The target is the phage ABA sandwich domain-containing protein from Bacillaceae.

Target sequence: MRECDINKLIAEKVLGLEVKYDNIVREGRRSGIPQYSRNIDYAWLVVEKLSKKSDFELTKDCDDSFFMCEFAFGLNKVFVGKADTAPAAICKAALSTVGIEIK

Starting minibinder sequence: QDPEGLIKSYRVKVLFEEMVRMGRVPQAIMDEALRLAEEVIEQSTDADVFHMAKHRVRVYGAPFPGYAGTFDRIEARLDAQEQRAKAQ

Modelled complex:
């Protein structure tokens, strides 16, 4: 799945934003879709929304080449994402919460 | 992808955090956390599950020095399983 598709899905399915013609539409205004999967400032908006109702953890062992992100909604709904960067791991975990698995 | 293993790994974290909040180590709660870790070792095949469980035992188990030897052995077994799963 391409990164632009990831960012569109994050905006639409995770953040609940209206997406039309590869733009976010809000009150009649159009804007570009943020690069949630490449920019930690944008990825953190995803963390802030999901962590209102979930336990959030982002880990990186110094000996590993990857980050691991987890969102847990109570004891029985646990979602993870693994990627080479923190924004990408966050986005993969977030998409998993809405049933979208990214390889 | 092993959602059962992910749930078990997360519950280990929750149980360790509960004992910290209590300021006590009830044997039943510690036994349950150890049992969940053993189930991950025995039942999962997912490298990411092993990685998360290993992290949980190492980091969240640190407040319980009386169990350091037990945790070291469990962590080593989880690490071995993680490396085996990565090789496949």
């Amino acid at each position: 799945m391409r990164e632009c598709d990831i960012n569109k899905l994050i905006a639409e399915k995770v953040l609940g934003l209206e997406v039309k013609y590869d733009n976010i539409v809000r009150e009649g205004r159009r804007s570009g879709i943020p690069q949630y999967s490449r920019n930690i400032d944008y990825a953190w908006l995803v963390v802030e929304k999901l962590s209102k109702k979930s336990d959030f953890e982002l880990t990186k062992d110094c000996d590993d080449s990857f980050f691991m992100c987890e969102f847990a909604f109570g004891l029985n709904k646990v979602f993870v994402g693994k990627a080479d960067t923190a924004p990408a791991a966050i986005c993969k975990a977030a998409l998993s919460t809405v049933g979208i698995e990214i390889k | 992808q092993d959602p059962e293993g992910l749930i078990k790994s997360y519950r280990v974290k929750v149980l360790f955090e509960e004992m910290v909040r209590m300021g006590r180590v009830p044997q039943a709660i510690m036994d349950e956390a150890l049992r969940l870790a053993e189930e991950v070792i025995e039942q999962s095949t997912d490298a990411d599950v092993f990685h998360m469980a290993k992290h949980r035992v190492r980091v969240y188990g640190a407040p319980f020095p009386g169990y350091a030897g037990t945790f070291d052995r469990i962590e080593a077994r989880l690490d071995a399983q993680e490396q085996r799963a990565k090789a496949q």

Every structure and outcome here comes from computation, and no affinity has been measured.

## Trial 1: Arg56Lys and Tyr60Asn

With Arg56Lys and Tyr60Asn on the binder, predicted affinity increases relative to the parent (the best design so far, here the starting one). Both positions are in helix 3. Lys56 keeps arginine's salt bridges to target Glu57 and Glu70, while Asn60 gives up tyrosine's hydrogen bond and packing with target Glu57. Binder Met52 newly touches target Glu70. These contacts do not readily explain the gain, and both substitutions carry forward.

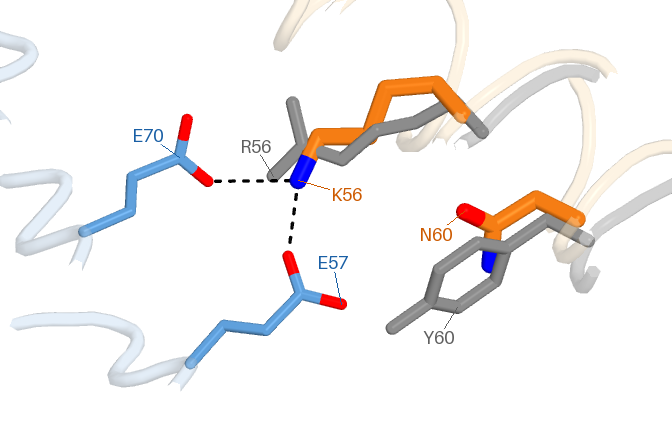
Arg56Lys and Tyr60Asn near target Glu57 and Glu70, with old side chains in gray, new ones in orange and target residues in blue. Throughout, dashed lines are the polar contacts of just the one model drawn; the text follows the consensus of the predictions, so the two can differ.

## Trial 2: Gln1Leu and Lys13Ala

Binding-wise, the Gln1Leu and Lys13Ala variant is predicted to be impaired. Gln1, in the binder's N-terminal loop, only grazes target Val80, Ser96 and Glu101, and leucine makes no lasting contact. In helix 1, alanine removes the salt bridge from Lys13 to target Asp55, which seems the likelier cost. The parent stays.

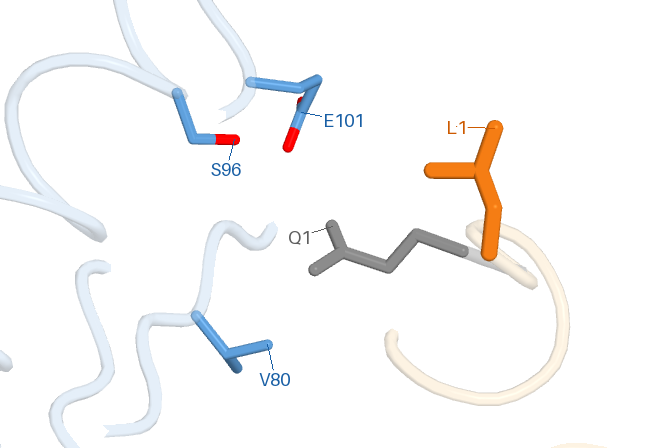
Gln1Leu beside target Val80, Ser96 and Glu101.

## Trial 3: Val14Gly and Asp48Gly

The binder with Val14Gly and Asp48Gly is expected to bind far less avidly than the parent, and the model cannot place it reliably. In the parent, Val14 of helix 1 rests against target Leu75, while Asp48 of helix 3 touches target Met68 and forms a salt bridge with target Lys82. Glycine removes these side chains and tends to destabilize helices, so either substitution could be responsible. Neither is kept.

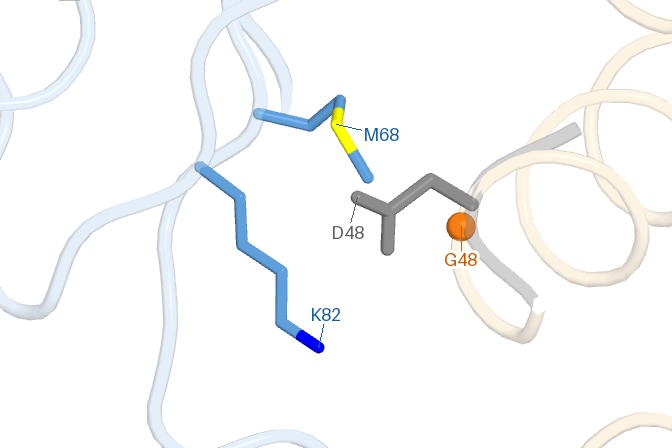
Asp48Gly beside target Met68 and Lys82.

## Trial 4: Tyr10Phe and Arg58His

With Tyr10Phe and Arg58His, predicted affinity falls far below the parent's, and no dependable binding mode emerges. The parent's Tyr10, in helix 1, hydrogen-bonds to target Asp55 and lies against that residue, Ala72, Leu75 and Val78. Phenylalanine retains the ring but lacks the hydroxyl. In helix 3, the shorter and mostly neutral histidine is a poor stand-in for Arg58, which forms a salt bridge with target Asp61. Either loss may matter, and the parent stands.

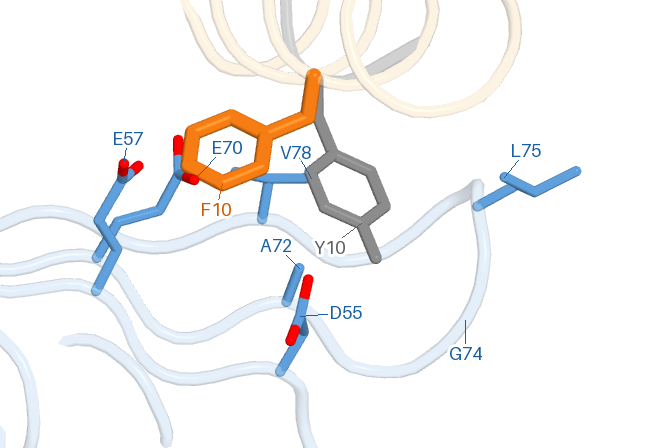
Tyr10Phe, with the variant laid onto the parent's pose, among target Asp55, Ala72, Leu75 and Val78.

## Trial 5: Gln1Arg and Tyr10Leu

In predicted binding, the Gln1Arg and Tyr10Leu variant is severely impaired. Arg1 turns a glancing contact into a salt bridge with target Glu101. Leu10 still meets target Ala72, Leu75 and Val78 but loses all contact with target Asp55, and binder His55 loses its hydrogen bond to target Glu57. Hydrophobic packing alone appears insufficient at position 10, even with a new charge pair at the terminus. Both substitutions are dropped.

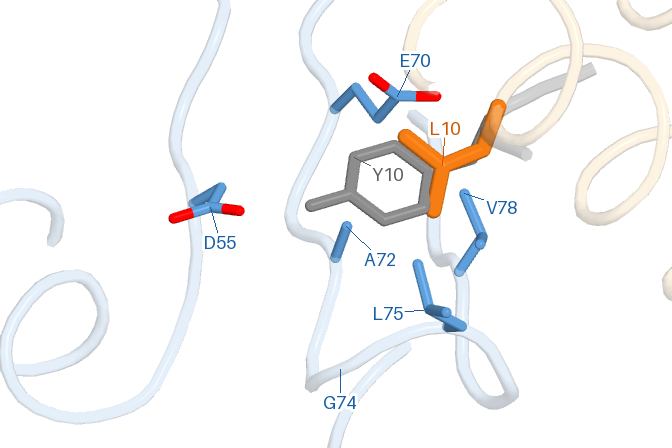
Tyr10Leu among target Asp55, Ala72, Leu75 and Val78.

## Trial 6: Asp48Glu and His51Lys

The binder carrying Asp48Glu and His51Lys is expected to bind much less avidly than the parent. The longer Glu48 touches target Met68 and Lys82 but no longer forms the salt bridge to the latter. Further along helix 3, Lys51 keeps histidine's contact with target Phe66, loses the one with Met68, and pairs with the target's loop residues Asp61 and Asp64. Binder Lys13 also gains a salt bridge to target Glu57.

The added charge pairs do not rescue the design, perhaps because exposed salt bridges are worth less than the original fit around target Met68 and Lys82. The parent stays.

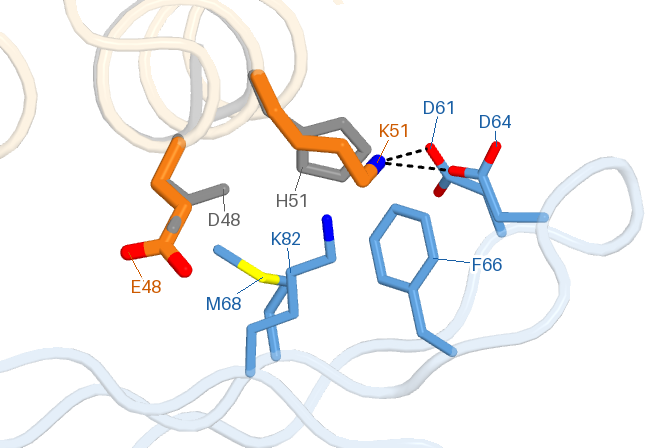
His51Lys and Asp48Glu near target Asp61, Asp64, Phe66, Met68 and Lys82.

## Trial 7: Tyr10Arg and Lys86Glu

With Tyr10Arg and Lys86Glu, predicted affinity decreases relative to the parent. Arg10 trades tyrosine's hydrogen bond for salt bridges to target Asp55 and Glu70. It still lies against target Ala72 and Val78 but loses Leu75. In helix 4, Lys86 only brushes target Phe66, whereas Glu86 pairs with target Lys82. Binder Lys13 gains a salt bridge to target Glu57, and binder His55 loses its hydrogen bond to that residue. Arginine suits the nearby acids but probably covers the nonpolar patch less well than a ring. Neither substitution is kept.

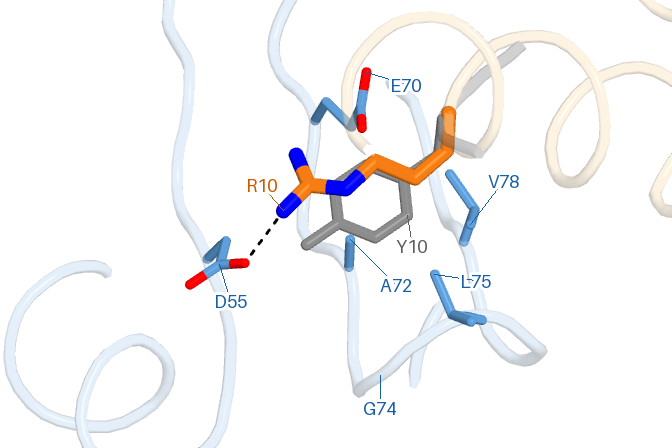
Tyr10Arg among target Asp55, Glu70, Ala72, Leu75 and Val78.

## Trial 8: Tyr10Lys and Val14Phe

As for binding, the Tyr10Lys and Val14Phe variant is predicted to be impaired. Lys10 touches the same target residues as tyrosine, with a salt bridge to Asp55 replacing the hydrogen bond. Phe14 meets target Leu75, as valine does. Again, target Glu57 gains binder Lys13 as a partner and loses its hydrogen bond from binder His55. The parent is retained.

Variants with Lys10 or Arg10 fall less far than those with Leu10 or Phe10. This suggests that a polar link to target Asp55 matters, although each comes with a different second substitution.

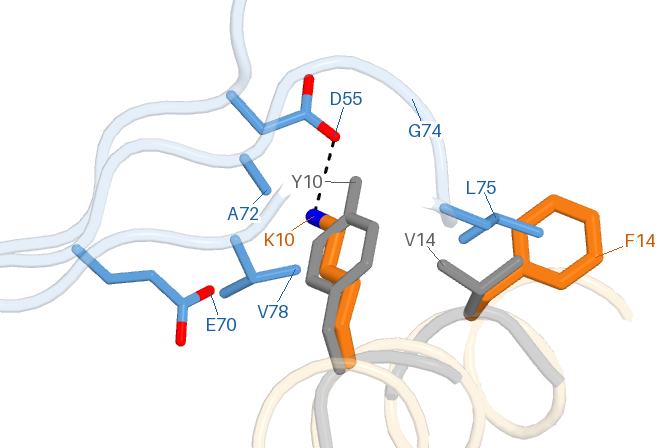
Tyr10Lys and Val14Phe near target Asp55, Ala72, Leu75 and Val78.

## Trial 9: Met52Leu and Asn60Tyr

The binder with Met52Leu and Asn60Tyr is expected to bind more avidly than the parent. Met52, in helix 3, contacts target Met68 and Glu70. Leu52 contacts target Met68 and Val80 instead, which gives it nonpolar partners on the target's strands. Tyr60 restores the hydrogen bond and packing with target Glu57 that asparagine lacks, while binder His51 loses touch with target Met68. Either substitution could supply the gain, and both pass into the new parent.

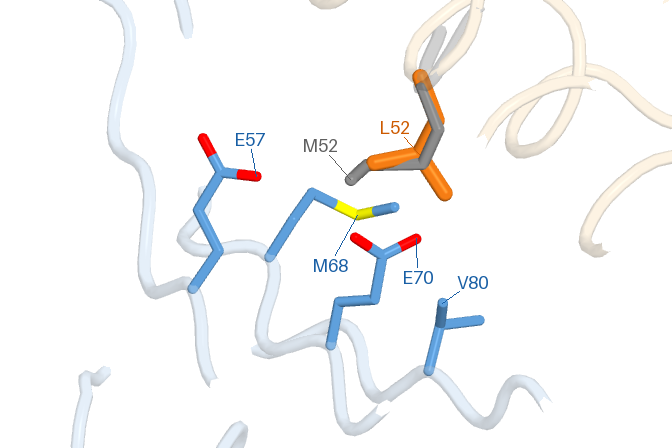
Met52Leu among target Glu57, Met68, Glu70 and Val80.

## Trial 10: Gln1Asn and Leu52Asn

With Gln1Asn and Leu52Asn, predicted affinity drops steeply from the parent's. Asn1 loses only faint contacts with target Val80 and Glu101. Asn52 loses leucine's hold on target Met68 and Val80, and a small polar amide at this nonpolar spot is the more plausible cause. Helix 1 also loosens: binder Leu6 leaves target Val78, and binder Tyr10 and Lys13 lose their packing and salt bridge, respectively, with target Asp55. The parent stays.

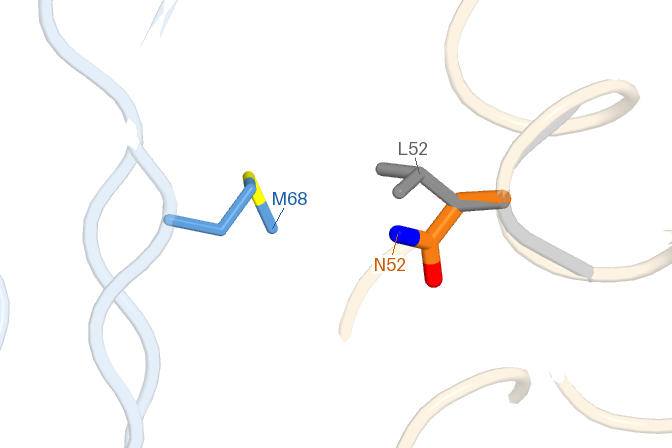
Leu52Asn beside target Met68, with the old binder laid onto the new pose.

## Trial 11: His55Arg and Glu82Arg

Binding-wise, the His55Arg and Glu82Arg variant is predicted to be essentially unchanged. In helix 3, Arg55 replaces histidine's hydrogen bond to target Glu57 with salt bridges to target Glu57 and Asp61, and it still touches target Thr59. In helix 4, Glu82 has no stable partner, and Arg82 merely skims target Asp64 and Phe66. Binder Asp48 adds packing against target Lys82. This acidic area seems to accept arginine without rewarding it, and the parent is kept.

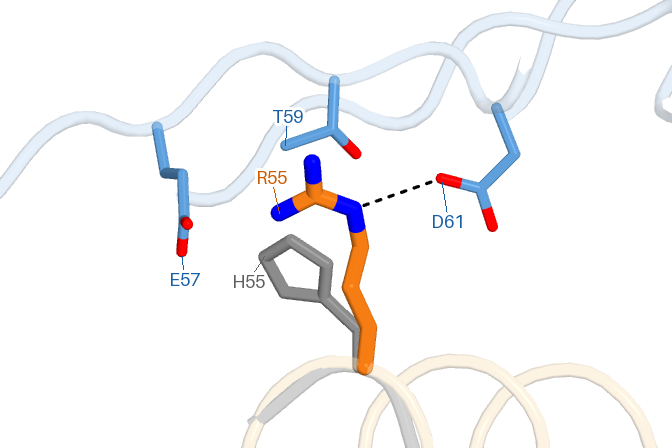
His55Arg beside target Glu57, Thr59 and Asp61.

## Trial 12: His55Tyr and Tyr60Gly

The binder bearing His55Tyr and Tyr60Gly is expected to bind far less avidly than the parent. Tyr55 keeps the contact with target Thr59 but not the hydrogen bond to Glu57. Gly60 gives up tyrosine's bond and packing with the same glutamate, and binder Lys13 loses its salt bridge to target Asp55. Trial 1 tolerates the loss of Tyr60, so the trouble may lie in Tyr55, in glycine's flexibility, or in weakening the hold on target Glu57 from both positions at once. Neither substitution carries forward.

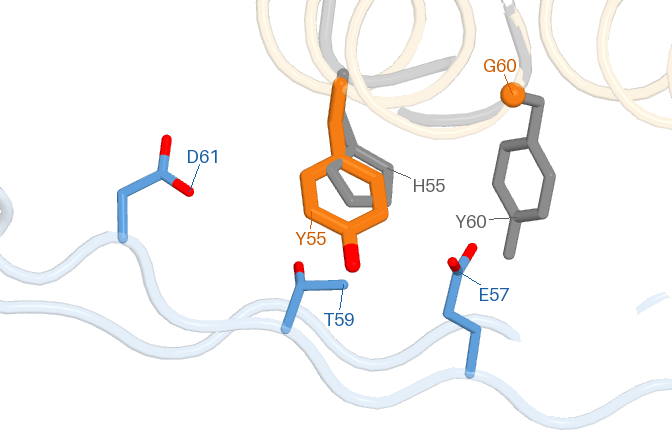
His55Tyr and Tyr60Gly near target Glu57, Thr59 and Asp61.

## Trial 13: Leu52Thr and Arg58His

With Leu52Thr and Arg58His, predicted affinity decreases sharply, and the modelled complex is too uncertain to show contacts. Threonine is shorter, more polar and less suited to a helix than leucine, so it may fail to cover target Met68 and Val80. Histidine again replaces the arginine that pairs with target Asp61. The effects cannot be separated, and the parent stands.

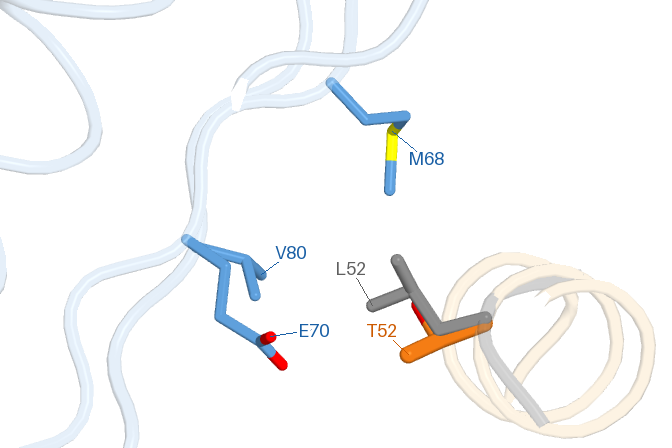
Leu52Thr, with the variant laid onto the parent's pose, near target Met68, Glu70 and Val80.

## Trial 14: Leu52Arg and Lys56Arg

In predicted binding, the Leu52Arg and Lys56Arg variant is heavily impaired. Arg52 keeps target Met68 and loses Val80, while forming salt bridges to target Glu57 and Glu70 and a hydrogen bond to Thr59. Arg56 pairs with those same glutamates, as lysine does. Binder Gln1 gains a hydrogen bond to target Glu101, and binder Ile7 and His51 pick up target Val78 and Met68, respectively.

The added contacts would not suggest this result. Possibly the neighboring arginines compete for the same acids while nonpolar packing is lost. Both substitutions are dropped.

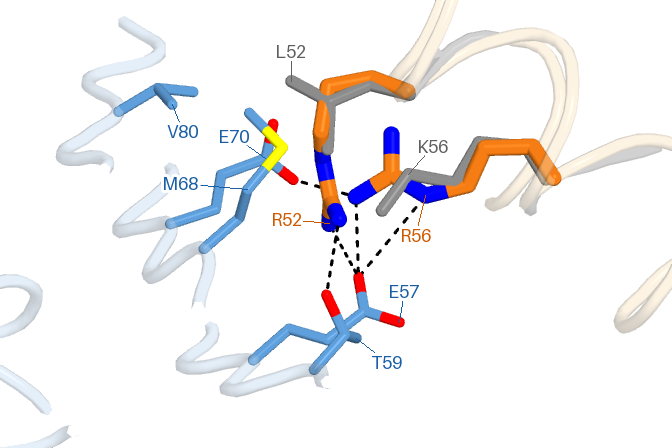
Leu52Arg and Lys56Arg near target Glu57, Thr59, Met68, Glu70 and Val80.

## Trial 15: Leu52Phe and Arg58His

The binder with Leu52Phe and Arg58His is expected to bind much less avidly than the parent. Phe52 keeps target Met68 and Val80 and extends to Glu70 and Val78, while His58 loses the salt bridge to target Asp61. Binder Asp48 and His51 gain packing with target Lys82 and Met68, respectively, but Tyr10's packing and Lys13's salt bridge with target Asp55 disappear. The bulky ring may displace helix 1. However, every variant containing Arg58His fares very poorly, so phenylalanine cannot be singled out. The parent stays.

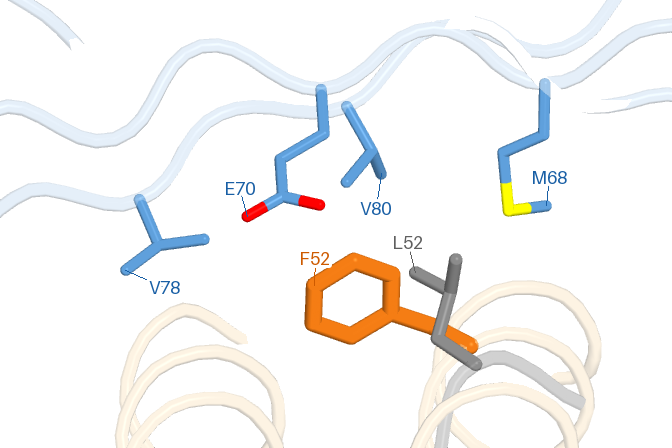
Leu52Phe among target Met68, Glu70, Val78 and Val80.

## Trial 16: Leu6Asn and Leu52Glu

With Leu6Asn and Leu52Glu, predicted affinity is lower than the parent's. In helix 1, Asn6 still touches target Val78 and Val80, though an amide is a poorer match for valines than leucine is. Glu52 keeps target Met68, loses Val80 and brings a negative charge close to target Glu57 and Glu70. Binder Ile7 gains contact with target Val78. Repulsion and poorer nonpolar packing probably contribute, but the contacts do not explain why the decline is milder than with the other replacements of Leu52. Neither substitution is kept.

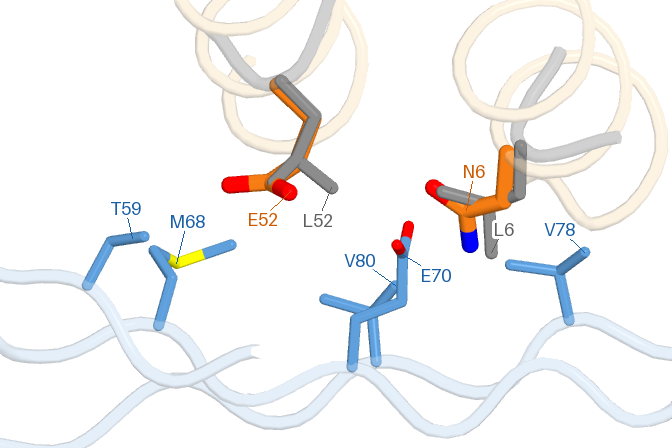
Leu52Glu and Leu6Asn near target Met68, Glu70, Val78 and Val80.

## The final design

The best design comes from trial 9. It differs from the start by Met52Leu and Arg56Lys, with position 60 back at tyrosine. It is predicted to bind far better than the start, and its interface is modelled with confidence.

Final sequence: QDPEGLIKSYRVKVLFEEMVRMGRVPQAIMDEALRLAEEVIEQSTDADVFHLAKHKVRVYGAPFPGYAGTFDRIEARLDAQEQRAKAQ

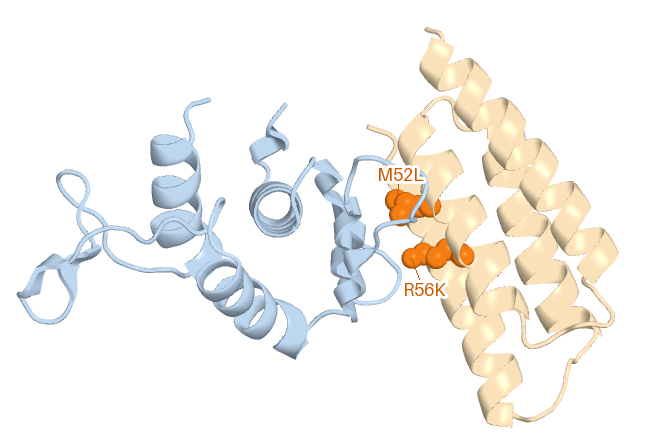
The whole final complex, with the target in pale blue, the binder in pale orange and the side chains that differ from the start as orange spheres.

## What this target wants

Because substitutions come in pairs, preferences at single positions are inferences. On binder helix 1, the predictions favor Tyr10, whose ring covers target Ala72, Leu75 and Val78 while its hydroxyl reaches Asp55. Around it, they favor nonpolar Leu6 against target Val78 and Val80, Val14 against target Leu75, and a positive Lys13 beside target Asp55.

On binder helix 3, they favor a medium-sized nonpolar residue at position 52, with leucine spanning target Met68 and Val80. The surrounding acids of the target are met by Lys56 (Glu57 and Glu70), Arg58 (Asp61), and the hydrogen-bonding His55 and Tyr60 (Glu57). Arginine appears acceptable at position 55, and tyrosine is not indispensable at 60. Binder Asp48 suits target Lys82, and binder His51 sits against target Phe66 and hydrogen-bonds to Asp64.

The predictions disfavor replacing binder Tyr10 or Arg58, putting polar, charged or possibly bulky residues at position 52, and introducing glycine into the contacting helices. They give no reward to variants that add salt bridges at the expense of existing packing or hydrogen bonds.